The surface this antibody Fv covers on trafficking particle complex subunit 6B, from Brachionus plicatilis, is made up of a stretch of helix, several beta strands and nearby loops. All structures and effects described here come from computation, not from experiment. Residues are numbered sequentially along each chain, without a standard antibody scheme.

Target sequence: MVPDTYRFTDEIGIMKYVCKELWTSMFSKQIDNLRTNNSGIFVLQDNNFKILSQISDDPNSATTLYYVSFICGMLKGVVSNLGYPNTVTFDIKSTPCCKFQINMSSALVKSSK

Starting Fv, the initial lead: VH: EVQLVESGGGLVQPGGSLRLSCAASGFRFGELNVHWVRQAPGKGLEWVASIQPFLDKAYYADSVKGRFTISADTSKNTAYLQMNSLRAEDTAVYYCAREEQNGVIYFLYWGQGTLVTVSS VL: DIQMTQSPSSLSASVGDRVTITCRASQSIVDDLAWYQQKPGKAPKLLIYSAKKLLSGVPSRFSGSRSGTDFTLTISSLQPEDFATYYCQQDFSNPWTFGQGTKVEIK

Computed backbone of the complex, before any changes:
Amino acid sequence: MVPDTYRFTDEIGIMKYVCKELWTSMFSKQIDNLRTNNSGIFVLQDNNFKILSQISDDPNSATTLYYVSFICGMLKGVVSNLGYPNTVTFDIKSTPCCKFQINMSSALVKSSK
Amino acid sequence: EVQLVESGGGLVQPGGSLRLSCAASGFRFGELNVHWVRQAPGKGLEWVASIQPFLDKAYYADSVKGRFTISADTSKNTAYLQMNSLRAEDTAVYYCAREEQNGVIYFLYWGQGTLVTVSS
Amino acid sequence: DIQMTQSPSSLSASVGDRVTITCRASQSIVDDLAWYQQKPGKAPKLLIYSAKKLLSGVPSRFSGSRSGTDFTLTISSLQPEDFATYYCQQDFSNPWTFGQGTKVEIK
């Protein structure tokens, strides 16, 4: 099994990569705040999310929800491809702020037997 | 069960240094965000410093920038506030606080506070 | 920095009174506002988060609301244990600023 230091190092490294390099590649900025329960749940906050700031319609419109849901799927795919099965949800009630919750809890509860 | 206990307060002369500790029990700090908040006698709450370990970032109120340093030692389950060049206006009760464990942003857990008095 | 302007700075009320406390943010923080209660000699206690959400175990006489950048804490029927100082705090972005507080005193 991968040792305990691997869990902290890899998940920390992955989330740092997502918040810095990946976000910059996609949106030309870094994530503004990252919060975690240190048990596989991560909340990424972008205070002026590009898609939300460019849409003049109701942020709960079907078009807006499709765009944000596509970003969630992409995040899920990237994190999964880096070795961590996960789920991603979002919160856009604080427009133009967007929060993404990445839940890797099942991936971090490893069988050590 | 879940507790934060501050320590290290006391009387110190202006220009002096003090290190506050915030020890956790009933849970582990890990990579969680930690905050220091102070309250001068008879005054309101003032945020002082925060550490975001995943972003390799520490943040400070303007009133303490360059003089205070926040840190954490996960092996000791303890956070620290190093306070240098102390001034009379730094006299306060210092609380440590921790964010909700499920990623919701607010200060749920607070310690009991430790008093720092800066006077001649 | 986001400034939180809280009013009034103090008020006097009787048991059973409806009490309202307001907090204005200097810019949009959407719903990222918390309300705390603090009694003398004790650490603050969280009452309300996300502007309107009541923390589990907090009595239902407490409620929060938002209108733009104006936030309100309401105690529908003041009880003896509610005489305390109340603070708002924005949790939208660093620095995590507090209002100056509102002291609720017995009349």
């Amino acid at each position: 099994m991968v040792p305990d230091t691997y869990r902290f190092t890899d998940e920390i490294g992955i989330m740092k990569y997502v918040c810095k390099e990946l976000w910059t590649s996609m949106f030309s900025k870094q994530i503004d705040n990252l919060r975690t329960n240190n048990s596989g749940i991560f909340v990424l906050q972008d205070n002026n999310f590009k898609i939300l700031s460019q849409i003049s319609d109701d942020p709960n419109s079907a078009t807006t929800l499709y765009y944000v849901s596509f970003i969630c799927g992409m995040l899920k795919g990237v994190v999964s491809n880096l070795g961590y099965p996960n789920t991603v949800t979002f919160d856009i009630k604080s427009t133009p702020c967007c929060k993404f919750q990445i839940n890797m809890s099942s991936a971090l509860v490893k069988s050590s037997k | 069960e879940v507790q934060l206990v501050e320590s290290g307060g006391g009387l110190v002369q202006p220009g002096g240094s003090l290190r506050l500790s915030c020890a956790a029990s009933g849970f582990r700090f890990g990579e969680l965000n930690v905050h220091w908040v102070r309250q001068a006698p008879g005054k309101g709450l003032e945020w002082v410093a925060s550490i975001q370990p995943f972003l390799d970032k520490a943040y400070y109120a303007d009133s303490v920038k360059g003089r205070f340093t926040i840190s954490a030692d996960t092996s000791k389950n303890t956070a620290y506030l190093q306070m240098n060049s102390l001034r009379a206006e730094d006299t306060a009760v210092y609380y440590c606080a921790r964010e909700e464990q499920n990623g919701v942003i607010y200060f749920l857990y607070w310690g009991q506070g430790t008093l720092v008095t800066v006077s001649s | 920095d986001i400034q939180m302007t809280q009013s009034p700075s103090s008020l006097s009320a009787s048991v059973g009174d409806r009490v309202t406390i307001t907090c204005r943010a200097s810019q949009s923080i959407v719903d990222d506002l918390a309300w705390y209660q603090q009694k003398p000699g004790k650490a603050p206690k969280l009452l309300i988060y996300s502007a309107k959400k009541l923390l589990s175990g907090v009595p239902s006489r407490f409620s929060g609301s938002r209108s733009g950048t104006d936030f309100t804490l309401t105690i529908s029927s003041l009880q003896p244990e509610d005489f305390a100082t109340y603070y708002c705090q924005q949790d939208f972005s660093n620095p995590w600023t507090f209002g100056q507080g509102t002291k609720v005193e017995i009349k």

The first candidate, with heavy-chain p.Phe29Leu and p.Leu32Tyr, is predicted to be a weaker hit than the current lead. In CDR-H1, Leu32 rests against the target's loop residue Asn38, while Phe29 has no lasting contact. The candidate cannot be placed reliably on the target, so the cause could be the larger tyrosine, altered support for the CDR, or both.

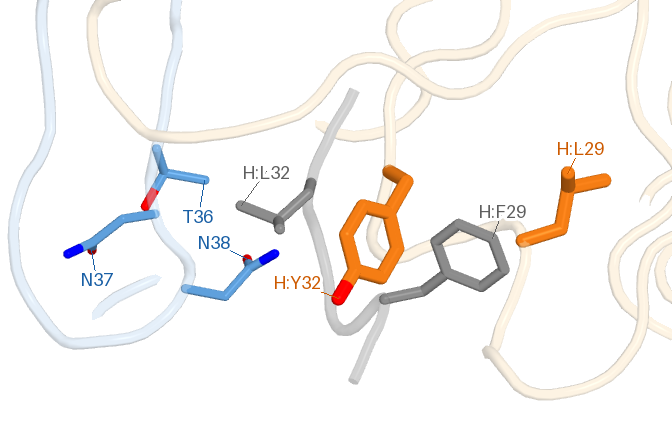
Heavy-chain p.Phe29Leu and p.Leu32Tyr near target Thr36, Asn37 and Asn38, with old side chains gray, new ones orange and target residues blue. In every panel, a dashed line is a polar contact in that particular model; the text counts only contacts that most of the models share.

Heavy-chain p.Gln52Phe weakens predicted binding to the target. This CDR-H2 glutamine hydrogen-bonds to target Asn33, on a strand. A phenyl ring cannot make that bond and needs more room, which may be why no dependable binding pose emerges.

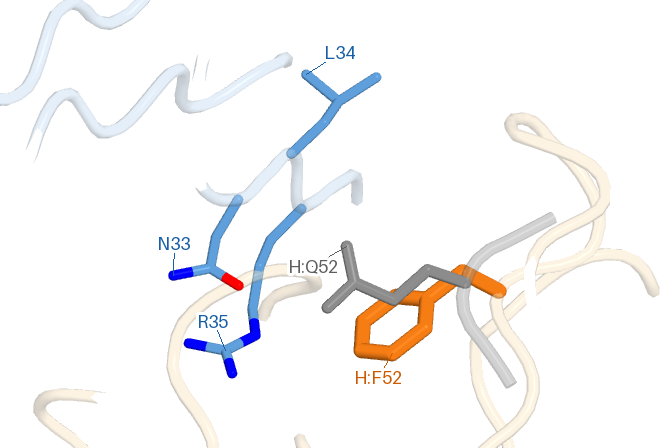
Overlay of heavy-chain p.Gln52Phe with target Asn33, Leu34 and Arg35.

Predicted affinity class for heavy-chain p.Gln101Asn: improved. The CDR-H3 glutamine only grazes target Asn37, whereas asparagine lies against Thr36 and forms a backbone-to-backbone hydrogen bond with Asn37. The shorter side chain probably lets the loop settle closer. Light-chain Val30 and Trp96 also gain contacts, with target Lys93 and Asn33 respectively. This candidate becomes the lead.

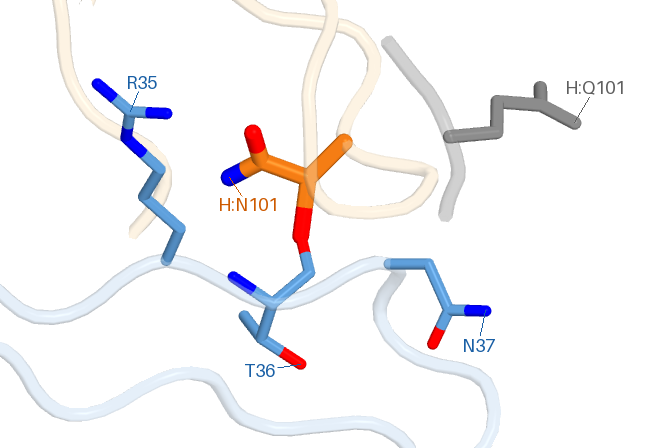
Heavy-chain p.Gln101Asn beside target Arg35, Thr36 and Asn37.

Against the current lead, the candidate with heavy-chain p.Leu55Pro and p.Lys57Ala plus light-chain p.Asp91Lys loses heavily on predicted affinity. In the lead, Leu55 nestles against target Cys19, Asn33 and Leu34, Lys57 hydrogen-bonds to the backbone of target Ile31, and the backbone of Asp91 bonds to target Arg35. The candidate has no reliable pose. Proline may distort CDR-H2 and the new lysine may repel Arg35, but the effects cannot be separated.

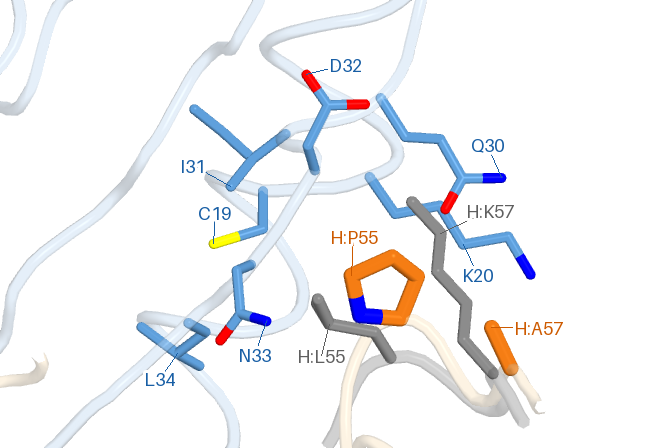
Heavy-chain p.Leu55Pro and p.Lys57Ala near target Cys19, Ile31, Asn33 and Leu34.

The binder with heavy-chain p.Phe54Asn and light-chain p.Phe92Trp is predicted to be a much weaker hit. Phe54 normally covers target Ile12, Lys16, Leu34 and Phe42, a largely nonpolar patch that seems ill suited to asparagine. Phe92, in CDR-L3, lies against target Ser94, Cys97 and Lys99 and bonds to Gln45 through its backbone, and tryptophan might crowd this spot. The model settles on no clear placement, and either mutation could be responsible.

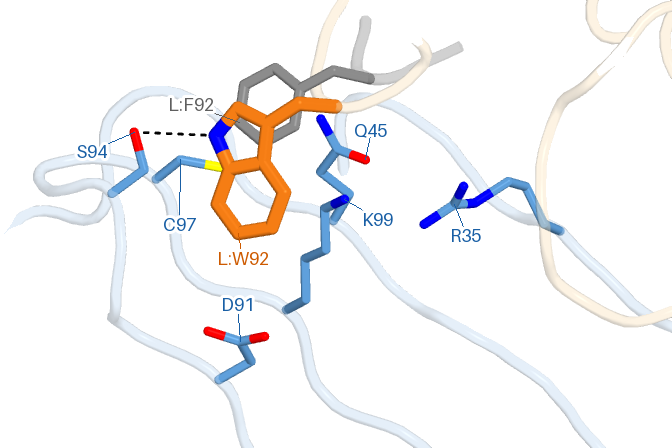
Light-chain p.Phe92Trp with target Gln45, Ser94, Cys97 and Lys99.

Combining heavy-chain p.Gln52Ile with light-chain p.Ser28Tyr and p.Asp91Phe greatly weakens predicted binding. In the lead, Gln52 hydrogen-bonds to target Asn33 and the backbone of Leu34, which an isoleucine side chain cannot do. Ser28 and Asp91 use their backbones to bond to target Ser94 and Arg35, and bulky rings could displace them. With the candidate's pose uncertain, these remain possibilities.

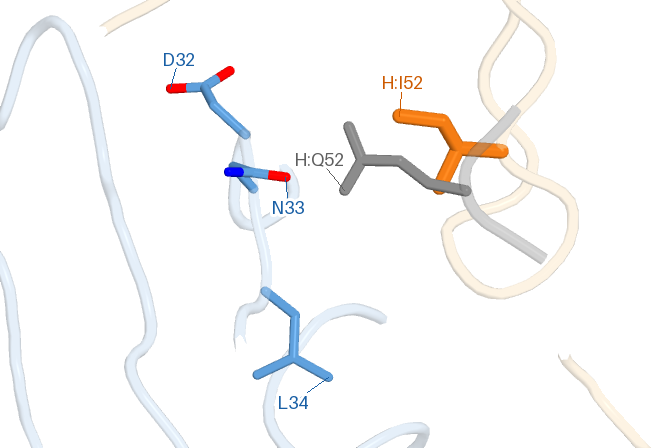
Heavy-chain p.Gln52Ile beside target Asp32, Asn33 and Leu34.

Predicted affinity class for heavy-chain p.Asn101Ile with p.Gly103Asp: essentially unaltered. Ile101 keeps a backbone bond to target Asn37 and spreads over Arg35, Thr36, Asn37 and Val43. Gly103 only brushes those residues, while Asp103 makes a backbone hydrogen bond to target Gln101. The added contacts bring no net gain, perhaps because burying an aspartate has a cost, and the lead is kept.

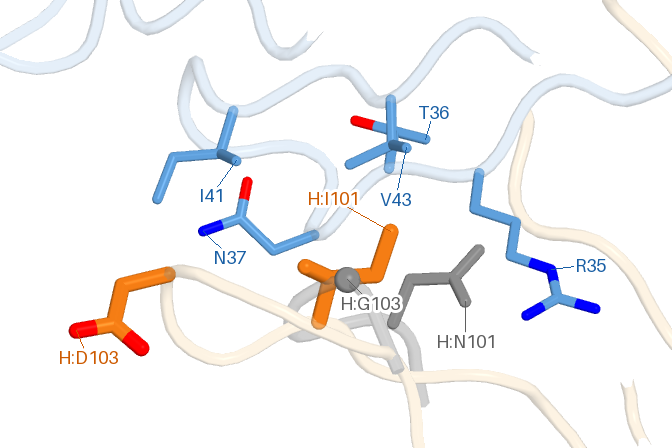
Heavy-chain p.Asn101Ile and p.Gly103Asp near target Arg35, Thr36, Asn37 and Val43.

Against the current lead, heavy-chain p.Gln52Leu loses by a wide margin on predicted affinity. Leucine is close to glutamine in size but cannot hydrogen-bond to target Asn33 or the Leu34 backbone, and no convincing pose remains. Taken with the phenylalanine and isoleucine candidates, this single mutation suggests that the position needs a polar side chain.

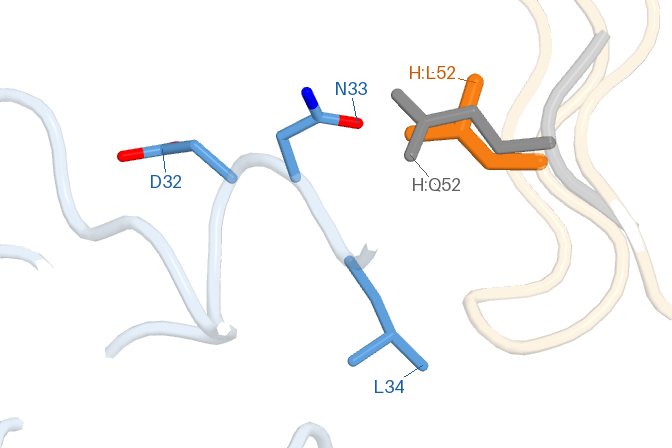
Heavy-chain p.Gln52Leu beside target Asp32, Asn33 and Leu34.

The binder with heavy-chain p.Leu32His and p.Asp56Trp plus light-chain p.Phe92Thr is expected to be a far weaker hit. Leu32 sits only loosely by target Thr36 and Asn38, but Asp56 forms a salt bridge with Lys20 on the target helix, and Phe92 covers target Ser94, Cys97 and Lys99. Losing both the charge and that ring may explain why the candidate cannot be positioned with confidence, though neither is tested alone.

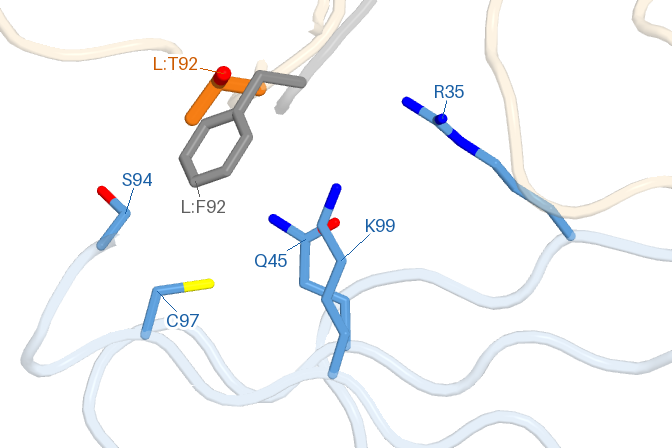
Overlay of light-chain p.Phe92Thr with target Gln45, Ser94, Cys97 and Lys99.

Heavy-chain p.Gly103Pro with light-chain p.Asp32Phe strengthens predicted binding. Where glycine hardly reaches the target, Pro103 fits against Ile12, Leu34 and Thr36 and pairs its backbone with that of Thr36. In CDR-L1, position 32 trades a salt bridge with target Lys99 for a ring lying over Thr36, Asn37, Ile41 and Val43. Both mutations cover nonpolar surface and proline may also stiffen CDR-H3, so they share the credit.

The binder shifts as well. Heavy-chain Lys57 gains a salt bridge with target Asp32, and light-chain Asp31 a hydrogen bond to target Asn37. Heavy-chain Asn33, Phe54 and Leu55 let go of the target's Leu34 backbone, Ile12 and Cys19 respectively. Both mutations are carried forward.

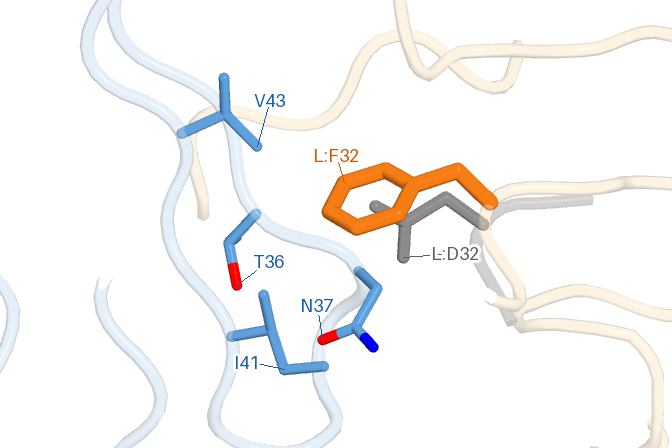
Overlay of light-chain p.Asp32Phe with target Thr36, Asn37, Ile41 and Val43.

Predicted affinity class for heavy-chain p.Glu31Tyr with p.Phe54Leu: severely compromised. In the shifted lead, Glu31 forms a salt bridge with target Lys16, and Phe54 lies along Lys16 and Lys20, whose long aliphatic stems suit a flat ring. The candidate has no trustworthy pose, plausibly because both holds on the helix are disturbed at once.

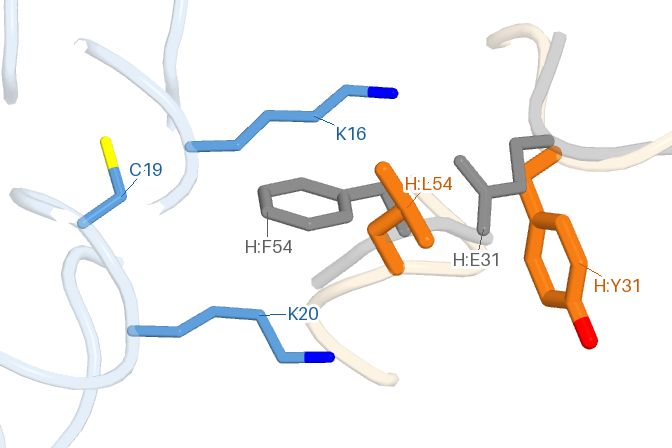
Overlay of heavy-chain p.Glu31Tyr and p.Phe54Leu with target Lys16, Cys19 and Lys20.

Against the current lead, light-chain p.Asp91Ile ties on predicted affinity. The aspartate now makes only glancing contact with target Arg35, and isoleucine is similarly loose against Arg35 and Thr36. The position appears to contribute little in this pose, and the mutation is not adopted.

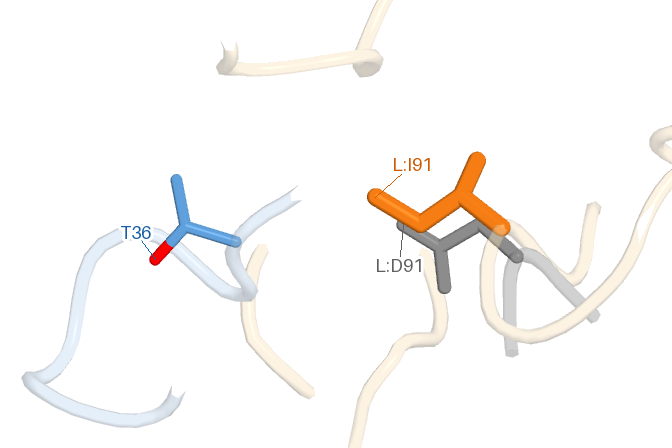
Light-chain p.Asp91Ile near target Thr36.

The binder with heavy-chain p.Leu55Phe, p.Asn101Ala and p.Asn102Phe is predicted to be a stronger hit. Leu55 touches only target Asn33, whereas Phe55 reaches Cys19 and the run from Gln30 to Leu34, with a backbone bond to Gln30. Position 102 gives up target Ile12 and a hydrogen bond to Asn38 to set its ring against Lys16 and Leu34. Ala101 makes no lasting contact, but the asparagine had only skimmed target Ile12. The rings probably help by filling space between helix and strand, and all three mutations enter the lead.

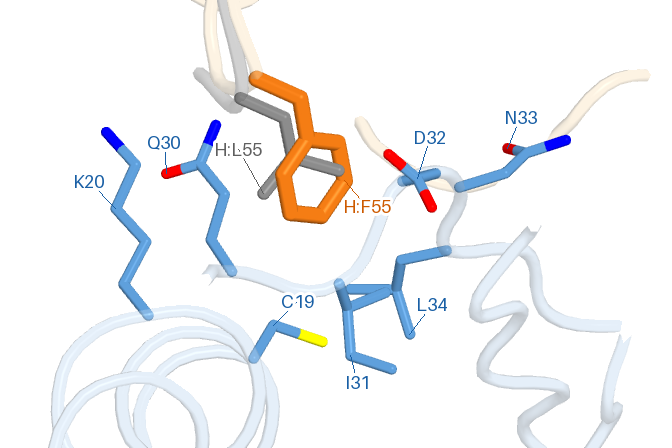
Heavy-chain p.Leu55Phe with target Cys19 and the Gln30 to Leu34 segment.

Heavy-chain p.Glu100Arg with p.Phe102Leu weakens predicted binding. Position 100 stays at the fringe of target Asn38 with either charge. Leu102 merely grazes target Ile12 and Lys16, losing the ring's fit against Lys16 and Leu34. Heavy-chain Gln52 and light-chain Asn94 gain hydrogen bonds to target Asn33 and Gln45, evidently without compensating. The lost packing is the likelier cause, although the charge reversal may contribute.

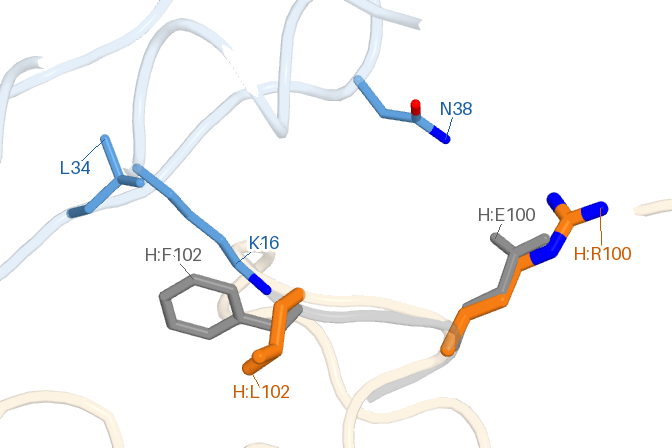
Heavy-chain p.Glu100Arg and p.Phe102Leu near target Lys16, Leu34 and Asn38.

Predicted affinity class for heavy-chain p.Phe55Arg: badly compromised. This mutation alone leaves the binder without a credible pose. Arginine would put a charge where the ring meets target Cys19, Ile31 and Leu34, close to the positive Lys20, which suggests that the site needs nonpolar bulk.

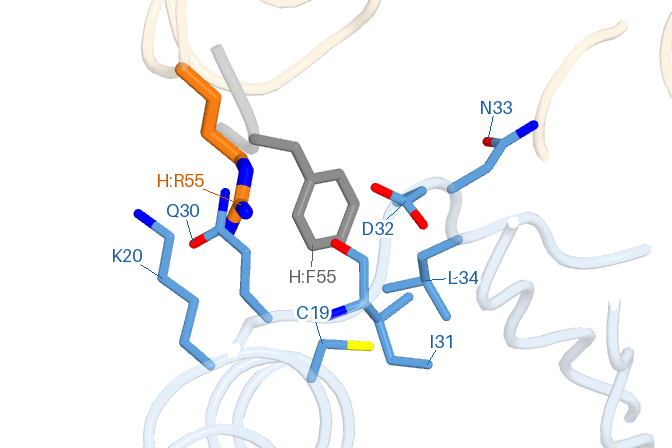
Overlay of heavy-chain p.Phe55Arg with target Cys19, Lys20, Ile31 and Leu34.

Against the current lead, the candidate with heavy-chain p.Phe54Leu, p.Phe55Leu and p.Val104Glu loses substantially on predicted affinity. It binds in a different modelled pose. Leu54 meets target Ile12, Lys16 and Leu34 but loses the packing and backbone bond at Lys20. Leu55 retains target Cys19, Asn33 and Leu34 but not Gln30 to Asp32. Glu104 only brushes target Arg35, where valine had rested on Thr36 and Asn38. Smaller side chains and a new charge could all loosen the fit.

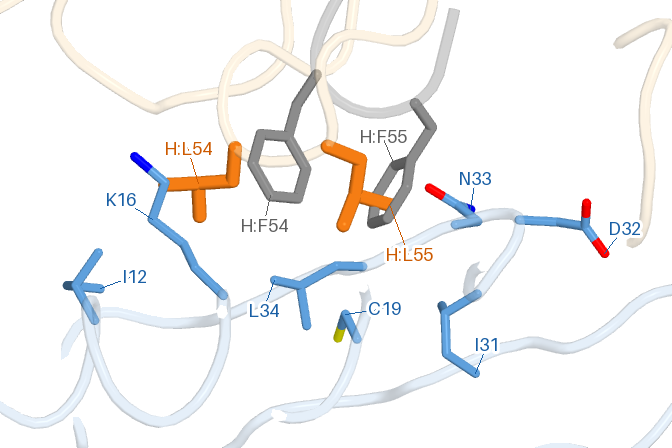
Heavy-chain p.Phe54Leu and p.Phe55Leu near target Ile12, Lys16, Cys19 and Leu34.

The binder with heavy-chain p.Phe55Leu and p.Pro103Phe plus light-chain p.Phe32Tyr is predicted to be a much weaker hit. Its pose changes, and Leu55 holds only target Ile31 to Asn33. Phe103 leaves the proline's site at Ile12 and Leu34 to Thr36 for target Thr89 to Asp91, Lys99 and Gln101. Tyr32 hydrogen-bonds to target Asp91 instead of covering the Ile41 and Val43 patch. The larger residues may not fit their former sites, but no one mutation can be singled out.

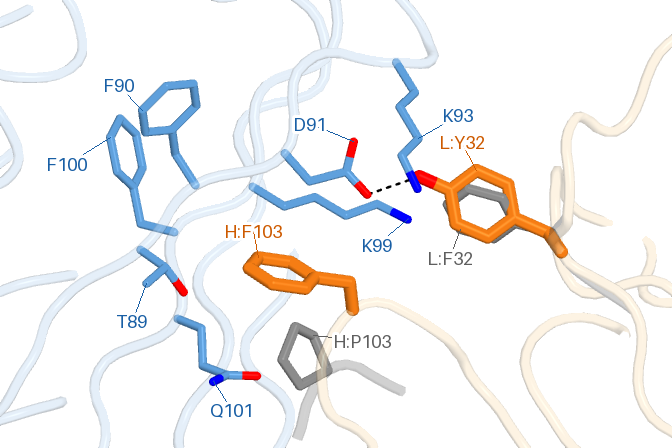
Overlay of heavy-chain p.Pro103Phe and light-chain p.Phe32Tyr with target Thr89, Phe90, Asp91, Lys99 and Gln101.

Heavy-chain p.Lys57Asn strengthens predicted binding. The lysine's salt bridge with target Asp32 gives way to a hydrogen bond with that residue's backbone. Heavy-chain Tyr59 loses its own bond to that backbone, while light-chain Asn94 gains one to target Gln45. A short amide may suit the strand better than a flexible lysine, though these exchanges do not fully explain the gain. The mutation is kept.

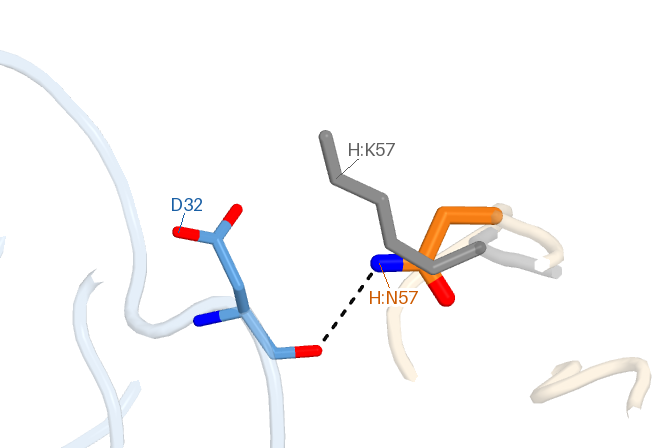
Heavy-chain p.Lys57Asn beside target Asp32.

This candidate is the best overall and is predicted to bind far better than the starting Fv, with moderate confidence in its modelled interface. It carries heavy-chain p.Leu55Phe, p.Lys57Asn, p.Gln101Ala, p.Asn102Phe and p.Gly103Pro, and light-chain p.Asp32Phe.

Final Fv: VH: EVQLVESGGGLVQPGGSLRLSCAASGFRFGELNVHWVRQAPGKGLEWVASIQPFFDNAYYADSVKGRFTISADTSKNTAYLQMNSLRAEDTAVYYCAREEAFPVIYFLYWGQGTLVTVSS VL: DIQMTQSPSSLSASVGDRVTITCRASQSIVDFLAWYQQKPGKAPKLLIYSAKKLLSGVPSRFSGSRSGTDFTLTISSLQPEDFATYYCQQDFSNPWTFGQGTKVEIK

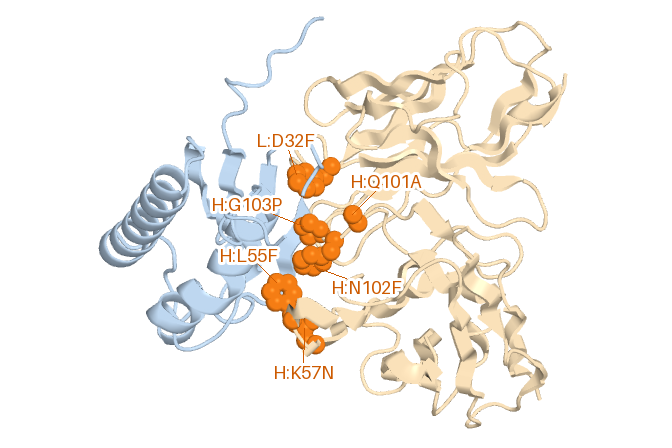
The whole final complex, with the target pale blue, the binder pale orange and side chains that differ from the start as orange spheres.

The predictions favor a binder that covers the nonpolar surface between the target's helix and its Asp32 to Thr36 strand. Heavy-chain Phe55 lies against Cys19 and Ile31 to Leu34, Phe102 against Lys16 and Leu34, and Phe54 along Lys16 and Lys20. A compact proline at heavy-chain 103 fits by target Ile12 and bonds to the Thr36 backbone, while light-chain Phe32 covers target Ile41 and Val43. Several of these preferences rest on combined mutations.

Around that core, the models favor polar partners: heavy-chain Gln52 and Asn57 for the target's Asp32 backbone, heavy-chain Glu31 for target Lys16, and light-chain Asp31 for target Asn37. Heavy-chain 101 and light-chain 91 appear more tolerant. The clearest things to avoid are a nonpolar residue at heavy-chain 52 and arginine at heavy-chain 55. Every candidate that replaces a phenylalanine at heavy-chain 54, 55 or 102 with a smaller side chain is also predicted to bind more weakly, so those rings are best retained.